Residue replacements in a minibinder designed against CcmA

The target was CcmA from Bacteroidota, an integral membrane protein involved in cell shape determination; the sequence used may represent only one domain. The binding site comprised a run of strands and connecting loops in its C-terminal half.

Target sequence: MFQNKKEKKELEALTNSSTIVAKGTVLEGNIETFGNIRIEGKVIGNIKSKSKVVLSESCVVEGNILAHTAEILGEVRGTIEIADVVVMKATALINGDLITNKMVMESGATFNGQCKMGATIKEIQIGEGERIKPIKQEKTA

Starting binder, 67 residues: SPSPVTIDAKGTLVMEGRNPTAAELLAAMREYYRRQGITDPDEQDRRFRQLPSAFGPNFFELLREAQ

Folding the sequences together gives this model.
Amino acid sequence: MFQNKKEKKELEALTNSSTIVAKGTVLEGNIETFGNIRIEGKVIGNIKSKSKVVLSESCVVEGNILAHTAEILGEVRGTIEIADVVVMKATALINGDLITNKMVMESGATFNGQCKMGATIKEIQIGEGERIKPIKQEKTA
Amino acid sequence: SPSPVTIDAKGTLVMEGRNPTAAELLAAMREYYRRQGITDPDEQDRRFRQLPSAFGPNFFELLREAQ
Repeated sequence: MFQNKKEKKELEALTNSSTIVAKGTVLEGNIETFGNIRIEGKVIGNIKSKSKVVLSESCVVEGNILAHTAEILGEVRGTIEIADVVVMKATALINGDLITNKMVMESGATFNGQCKMGATIKEIQIGEGERIKPIKQEKTA
Repeated sequence: SPSPVTIDAKGTLVMEGRNPTAAELLAAMREYYRRQGITDPDEQDRRFRQLPSAFGPNFFELLREAQ
């Protein structure tokens, strides 16, 4: 009982945390986190989050993205897998495929690729390599 | 039987749950323009072709198949 309460609070703290790649930063490598990610610089590599990814207008991501939700205002070159909802704002430029349950594309957004709706993303696993399974409507036991 | 795709008054496209058929996508485009008072299919097609290629080749291929 007490152990479960403490574990819940620690998980909530991790998912409420934010990682920021600031404007003017170039990161070459992979990012994996339980928390939110905001990218304002350039990332060459893969991004994996159990939470939300925000790609600011100034961002460039060259690699694949796996997250629960996403808001995209910048440029992505690679495949985007989002378990729940992806919002492509008017300045978004996406060159690659999209796998998600819900897509919201504002007028002005550019998407060049194939879109697969309704794919099940089962679980996003953090810390054990780069294998990320799609999680859609995931239910914990 | 609701369509998985809608286009709101601001031109925001929402797609959920499954890929639409070409007919469903065409219907959403026609309804978007109809609500703006544009009911002529040739004018609707002209305006649609002038939109940014926000949806890529797959989207336009689906529209061509819907005729």

In the starting design, the binder's second strand and the following loop lay along the target, with Leu13, Met15 and Gly17 making backbone hydrogen bonds to target Met105, Met103 and Asn101, respectively. In the binder's third helix, Ala54 and Gly56 bonded to the backbone of target Phe111. Every structure and effect on binding described here was computed rather than measured. Each variant was made from, and compared with, the best design at that point, termed the parent.

The first variant had tyrosine in place of both Lys10 and Gly11, at the entrance to the second strand. Both original residues grazed target Ser107, and Gly11 also grazed Met105. With these replacements, the binder was predicted to bind far less tightly. No reliable pose emerged, so crowding by the aromatic rings remained only a possible explanation.

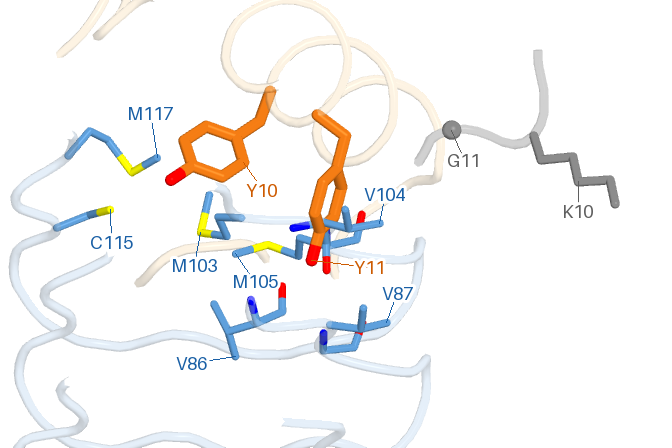
Tyrosine in place of Lys10 and Gly11, laid onto the parent's pose near target Met103, Val104 and Met105, with old side chains gray, new ones orange and target residues blue. These views use one predicted model apiece and draw its polar contacts as dashes; a bond that most other predictions lack is treated as absent in the text.

The next variant carried proline in place of Ala54, methionine in place of Phe55 and glutamine in place of Glu65, all in the third helix. Ala54 had bonded to target Phe111, Phe55 had rested against target Met105, and Glu65 had no stable contact. This variant was a stronger predicted binder and became the parent. Gln65 hydrogen-bonded to the backbone of target Gly113 and packed against Gln114, while binder Asn58 gained a bond to the target Phe111 backbone. Pro54 and Met55 made only light contacts around target Ser107. The new amide bonds may have helped, although no replacement was tested alone.

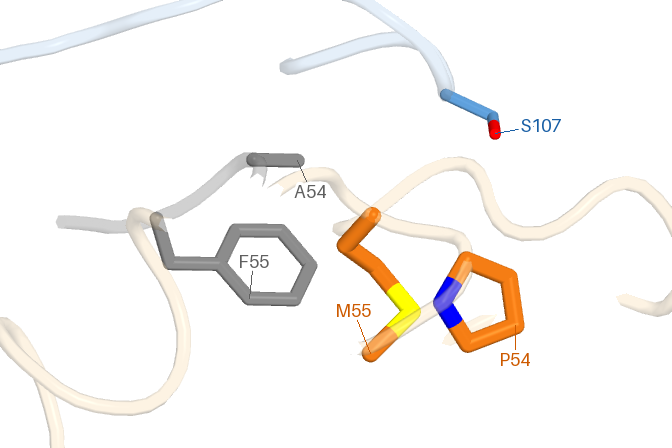
Proline in place of Ala54 and methionine in place of Phe55 near target Ser107, with the old binder laid onto the new pose.

Leucine in place of Gly17 was combined with valine in place of Arg18. In this loop, Gly17 had bonded to target Asn101 and Arg18 had brushed target Met117. Against the parent, the computed outcome was strongly negative for binding. The complex could not be modelled with confidence. Glycine permits backbone angles that other residues disfavor, and the loop may have needed that freedom.

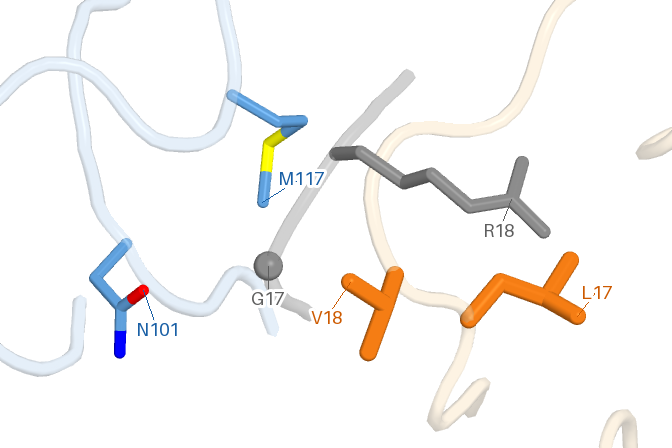
Leucine in place of Gly17 and valine in place of Arg18, laid onto the parent's pose near target Asn101 and Met117.

Aspartate in place of Gln50, in the second helix, came with arginine in place of Pro57, in the third. Neither original residue touched the target consistently. With this pair, the binder was predicted to bind more tightly, and it became the parent. Asp50 had no lasting contact and Arg57 only grazed target Asn112, but binder Pro54 gained packing against target Ala109 and Thr110, as did binder Met55 against target Ser107. The benefit was therefore probably indirect, perhaps through better seating of the helix.

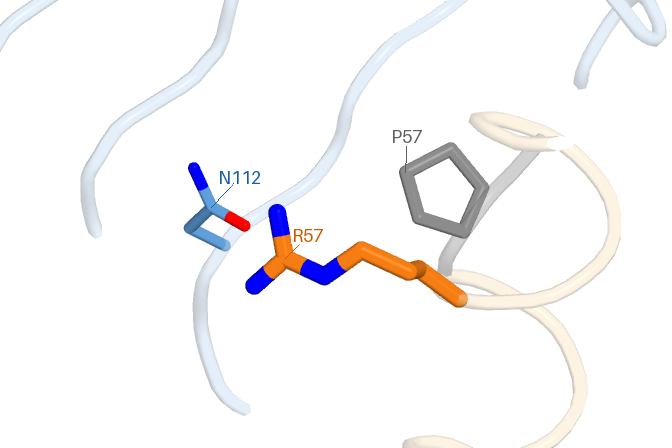
Arginine in place of Pro57, beside target Asn112.

Another variant had alanine in place of Pro54, phenylalanine in place of Met55 and lysine in place of Asn58. In the parent, Pro54 lay against target Gly108 through Thr110, Met55 packed against and backbone-bonded to target Ser107, and Asn58 touched target Met105 while bonding to the Ala109 and Phe111 backbones. This variant was a much weaker predicted binder. Ala54 had no stable contact, Phe55 merely brushed Ser107, and Lys58 kept only the Met105 packing. Lysine presumably could not reproduce the short amide's bonding geometry.

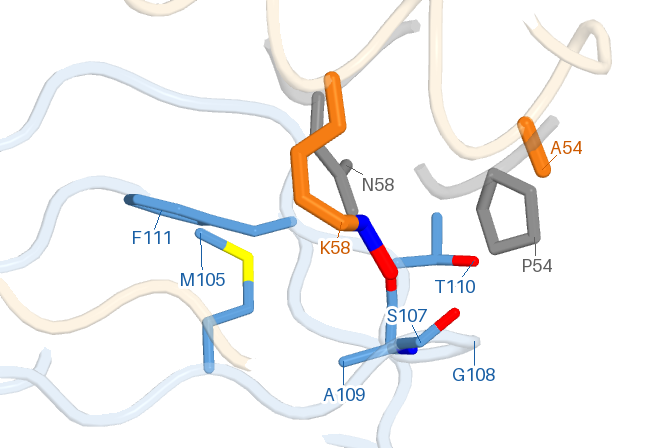
Lysine in place of Asn58 and alanine in place of Pro54, with target Met105 and Ser107 through Phe111.

Alanine in place of Arg18, histidine in place of Met55 and isoleucine in place of Gln65 followed. Arg18 had grazed target Met117, Met55 had engaged target Ser107, and Gln65 had bonded to the target Gly113 and Cys115 backbones. The computed effect on binding was strongly negative relative to the parent. Ala18 remained peripheral, His55 and Ile65 kept their packing without the hydrogen bonds, and binder Pro54 lost its packing against target Thr110. Isoleucine's lack of a polar side chain probably contributed.

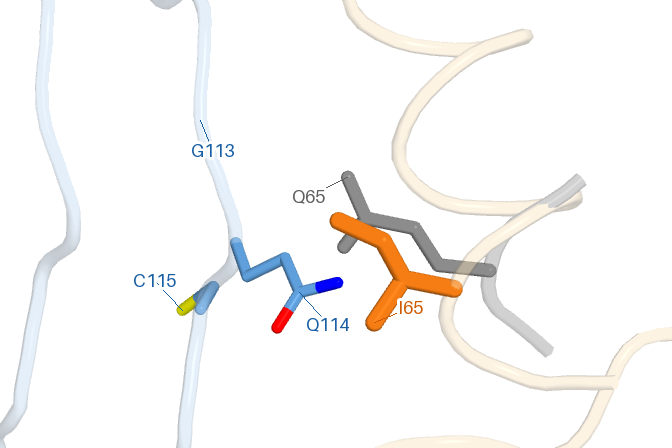
Isoleucine in place of Gln65, beside target Gly113, Gln114 and Cys115.

Tryptophan in place of Asn58 and threonine in place of Gln65 changed both helix amides that bonded to the target backbone. With these replacements, the binder was expected to bind far less tightly. Trp58 packed against target Met103, Met105 and Phe111 without the former hydrogen bonds, and the shorter Thr65 made no lasting contact. Added hydrophobic surface apparently did not compensate for the lost polar contacts.

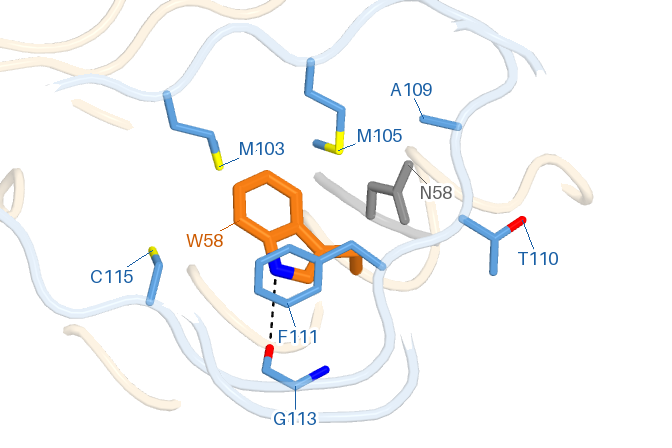
Tryptophan in place of Asn58, among target residues including Met103, Met105, Ala109 and Phe111.

Threonine in place of Asn19 was paired with alanine in place of Pro54. From its loop, Asn19 had bonded to the backbones of target Cys115 and Met117, while Pro54 had covered target Gly108 through Thr110. This variant was a weaker predicted binder than the parent. Both new residues made only glancing contacts, and the bonds from position 19 disappeared, suggesting that neither side chain reached the target as effectively.

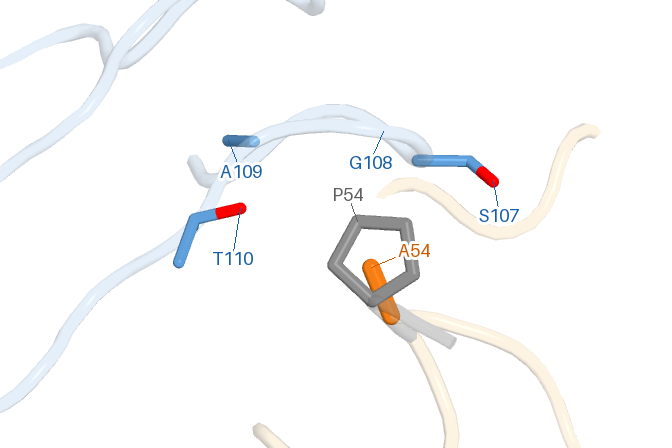
Alanine in place of Pro54, beside target Ser107 through Thr110.

Glutamate in place of Pro2 accompanied isoleucine in place of Val14. Pro2, near the N terminus, had no stable contact, whereas Val14 on the second strand rested against target Val104. Against the parent, the computed outcome was essentially flat for binding, and the parent was retained. Glu2 stayed off the interface and Ile14 kept the Val104 contact, as might be expected of another β-branched, strand-favoring residue.

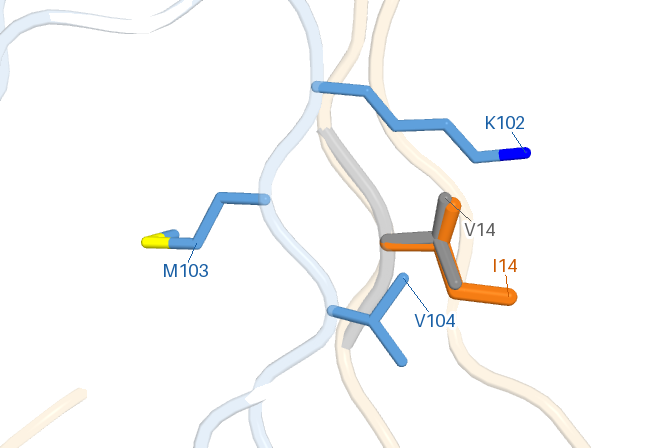
Isoleucine in place of Val14, beside target Lys102, Met103 and Val104.

The next variant had histidine in place of Gly11, serine in place of Gly17 and glutamine in place of Arg57. Gly11 had skimmed target Met105 through Ser107, Gly17 had bonded to target Asn101, and Arg57 had grazed target Asn112. With these changes, the binder was predicted to bind less tightly. His11 and Ser17 preserved the earlier contacts, and only the light touch on Asn112 vanished, so the contacts offered little explanation.

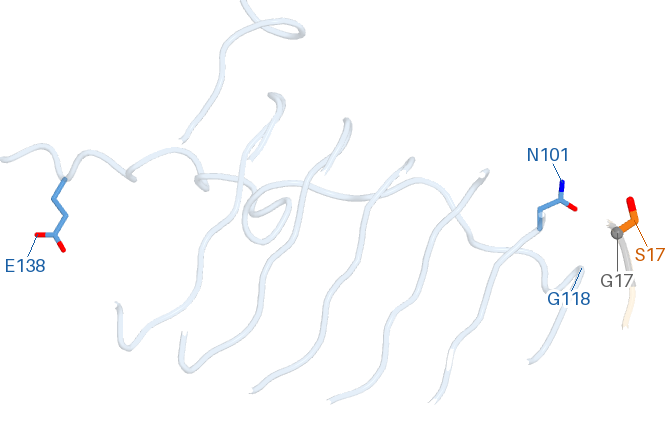
Serine in place of Gly17, with target Asn101, Gly118 and Glu138.

Aspartate was then placed at the positions of both Gly11 and Arg18, which had lightly touched target Met105 through Ser107 and target Met117, respectively. The double aspartate variant was a weaker binder than the parent in the prediction. Asp11 brushed only Ser107, and Asp18 still grazed Met117. Repulsion between Asp11 and target Glu106 was conceivable, but these small contact changes established no cause.

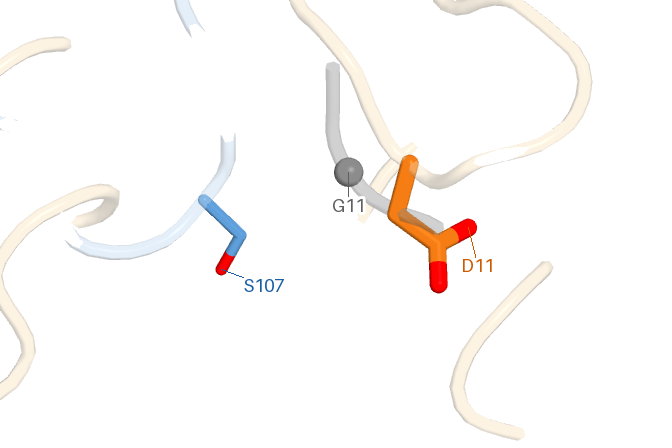
Aspartate in place of Gly11, beside target Ser107.

Arginine in place of Thr12, valine in place of Leu13 and glutamine in place of Gly17 altered the second strand and its adjoining loop. Thr12 had packed against target Glu106, and the other two had backbone-bonded to target Met105 and Asn101. The computed result was strongly negative for binding. Both bonds survived and Arg12 touched target Val104 and Glu106, but binder Glu16 lost its salt bridge to target Lys102, and binder Pro54 its packing against target Thr110. These distant losses suggested a shift in how the binder sat.

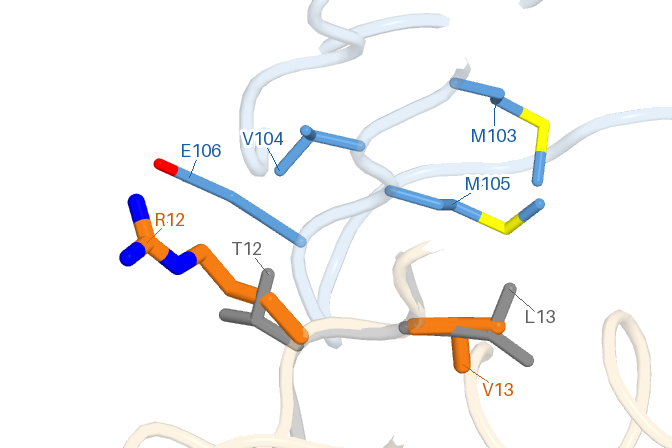
Arginine in place of Thr12 and valine in place of Leu13, along target Met103 through Glu106.

Isoleucine in place of Val14 returned, now with isoleucine in place of Met55 and asparagine in place of Glu61. Val14 had contacted target Val104 and Met55 target Ser107, while Glu61 in the third helix had no regular partner. With this combination, the binder was modelled as binding less tightly. Ile14 kept its contact and Asn61 grazed target Phe111 and Asn112, but Ile55 disengaged and binder Pro54 lost its packing against target Ala109 and Thr110. Since Ile14 had been tolerated earlier, β-branching at helical position 55 was a plausible cause.

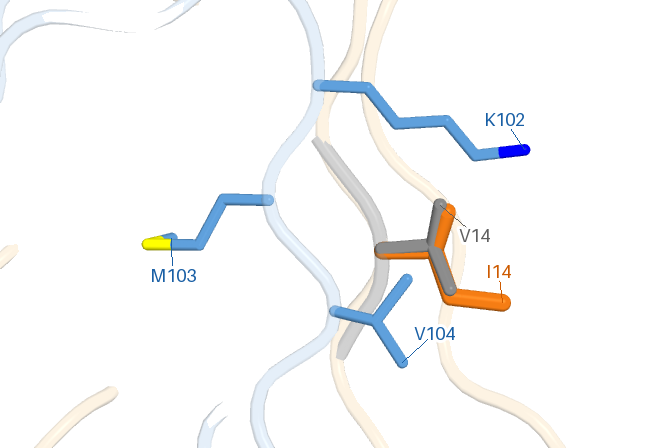
Isoleucine in place of Val14, with target Lys102 through Val104.

Phenylalanine in place of Glu16 was combined with alanine in place of Pro54. Glu16, on the second strand, had formed the salt bridge with target Lys102, and Pro54 had lain against target Gly108 through Thr110. This variant was a weaker predicted binder. Phe16 packed against target Asn101 and Lys102, and Ala54 retained only Gly108. New contacts from binder Val14 to target Lys102 and from binder Arg57 to target Thr110 seemingly failed to offset the lost charge pair and proline packing.

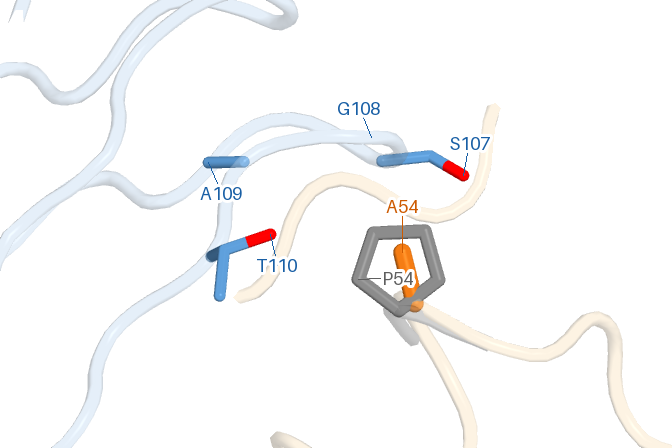
Alanine in place of Pro54, with target Ser107, Gly108, Ala109 and Thr110.

Leucine in place of both Pro54 and Gln65 changed the helix residues that met target Gly108 through Thr110 and Gly113 through Cys115. Compared with the parent, the computed outcome was strongly negative for binding. Leu54 only skimmed target Ser107 and Gly108, and Leu65 packed against target Gln114 without hydrogen bonds. Leucine probably reproduced neither the fit of the compact ring nor the anchoring of the amide.

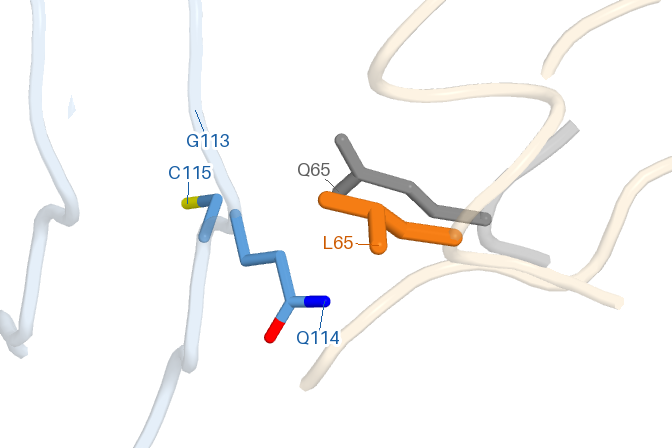
Leucine in place of Gln65, beside target Gly113, Gln114 and Cys115.

Glutamate in place of Leu13, serine in place of Gly17 and tryptophan in place of Asn58 came next. All three original residues had bonded to the target backbone: Leu13 at Met105, Gly17 at Asn101, and Asn58 at Ala109 and Phe111. With these replacements, the binder was predicted to bind far less tightly. No dependable pose was available to explain this, although Ser17 and Trp58 had each appeared in an earlier unfavorable variant.

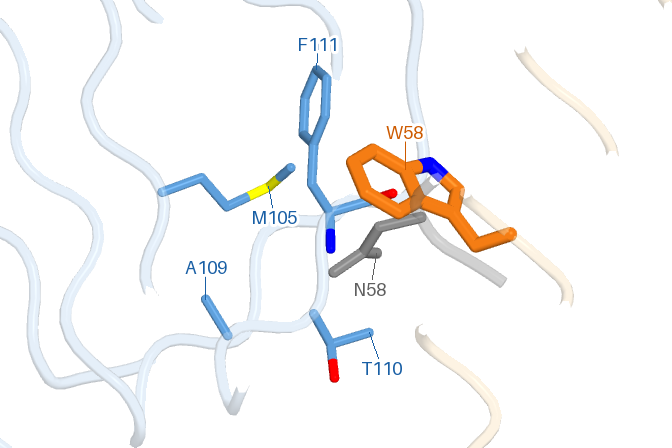
Tryptophan in place of Asn58, laid onto the parent's pose near target Met105 and Ala109 through Phe111.

Leucine in place of Val14, tryptophan in place of Met15 and valine in place of Arg18 were introduced together. Val14 had packed against target Val104, Met15 against target Met103 and Met117, and Arg18 had brushed Met117. This variant was a much weaker predicted binder than the parent. Leu14 shifted to target Lys102, Val18 remained peripheral, and Trp15 added contact with target Cys115, while binder Asn19 lost its bond to that residue. The bulky indole may have disturbed the neighboring loop.

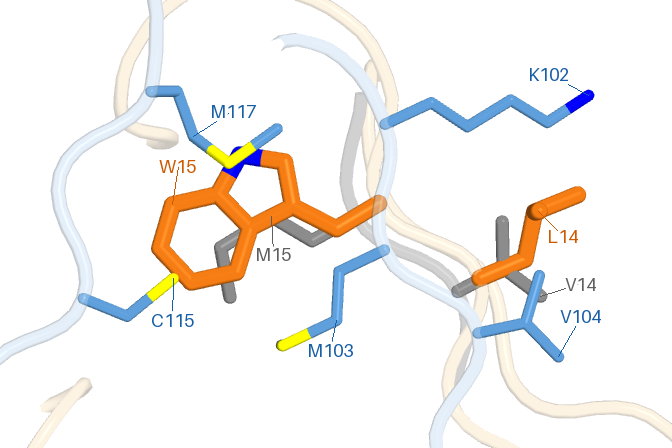
Tryptophan in place of Met15 and leucine in place of Val14, with target Lys102 through Val104, Cys115 and Met117.

The best design overall was the fourth variant, which carried Asp50, Pro54, Met55, Arg57 and Gln65. It was predicted to bind far better than the starting design, and its interface was modelled with confidence.

Final binder sequence: SPSPVTIDAKGTLVMEGRNPTAAELLAAMREYYRRQGITDPDEQDRRFRDLPSPMGRNFFELLRQAQ

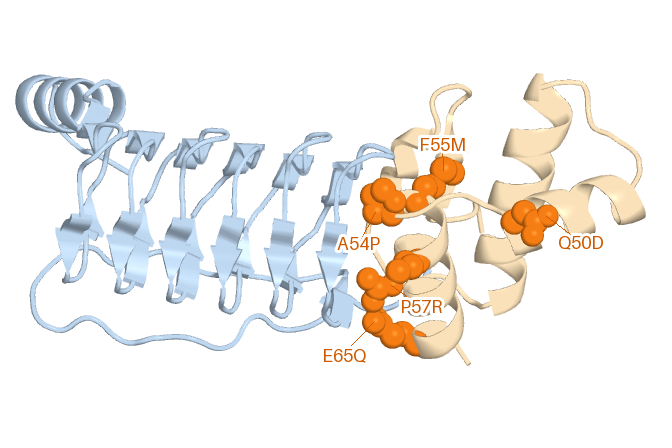
The whole final complex, with the target pale blue, the binder pale orange and side chains that differ from the start as orange spheres.

Taken together, the predictions favored a binder that satisfied the target's exposed backbone from both a strand and a helix. Along the strand and its loop, binder Leu13, Met15 and Gly17 supplied backbone pairing. They were supported by Thr12 against target Glu106, valine or isoleucine at position 14, a flexible methionine at 15, and glutamate at 16 opposite target Lys102. Amide side chains at binder positions 19, 58 and 65 bonded to further target backbone groups, while a compact proline at 54 and an unbranched methionine at 55 fitted against target Ser107 through Thr110, possibly aided by the pairing of aspartate at 50 with arginine at 57.

Because replacements always came in groups, preferences at single positions remained inferences. With that caution, the predictions favored keeping binder Gly11, Gly17 and Arg18, and avoiding tryptophan at 15 or 58, loss of the proline or the salt bridge, and any exchange of a hydrogen-bonding amide for hydrophobic bulk.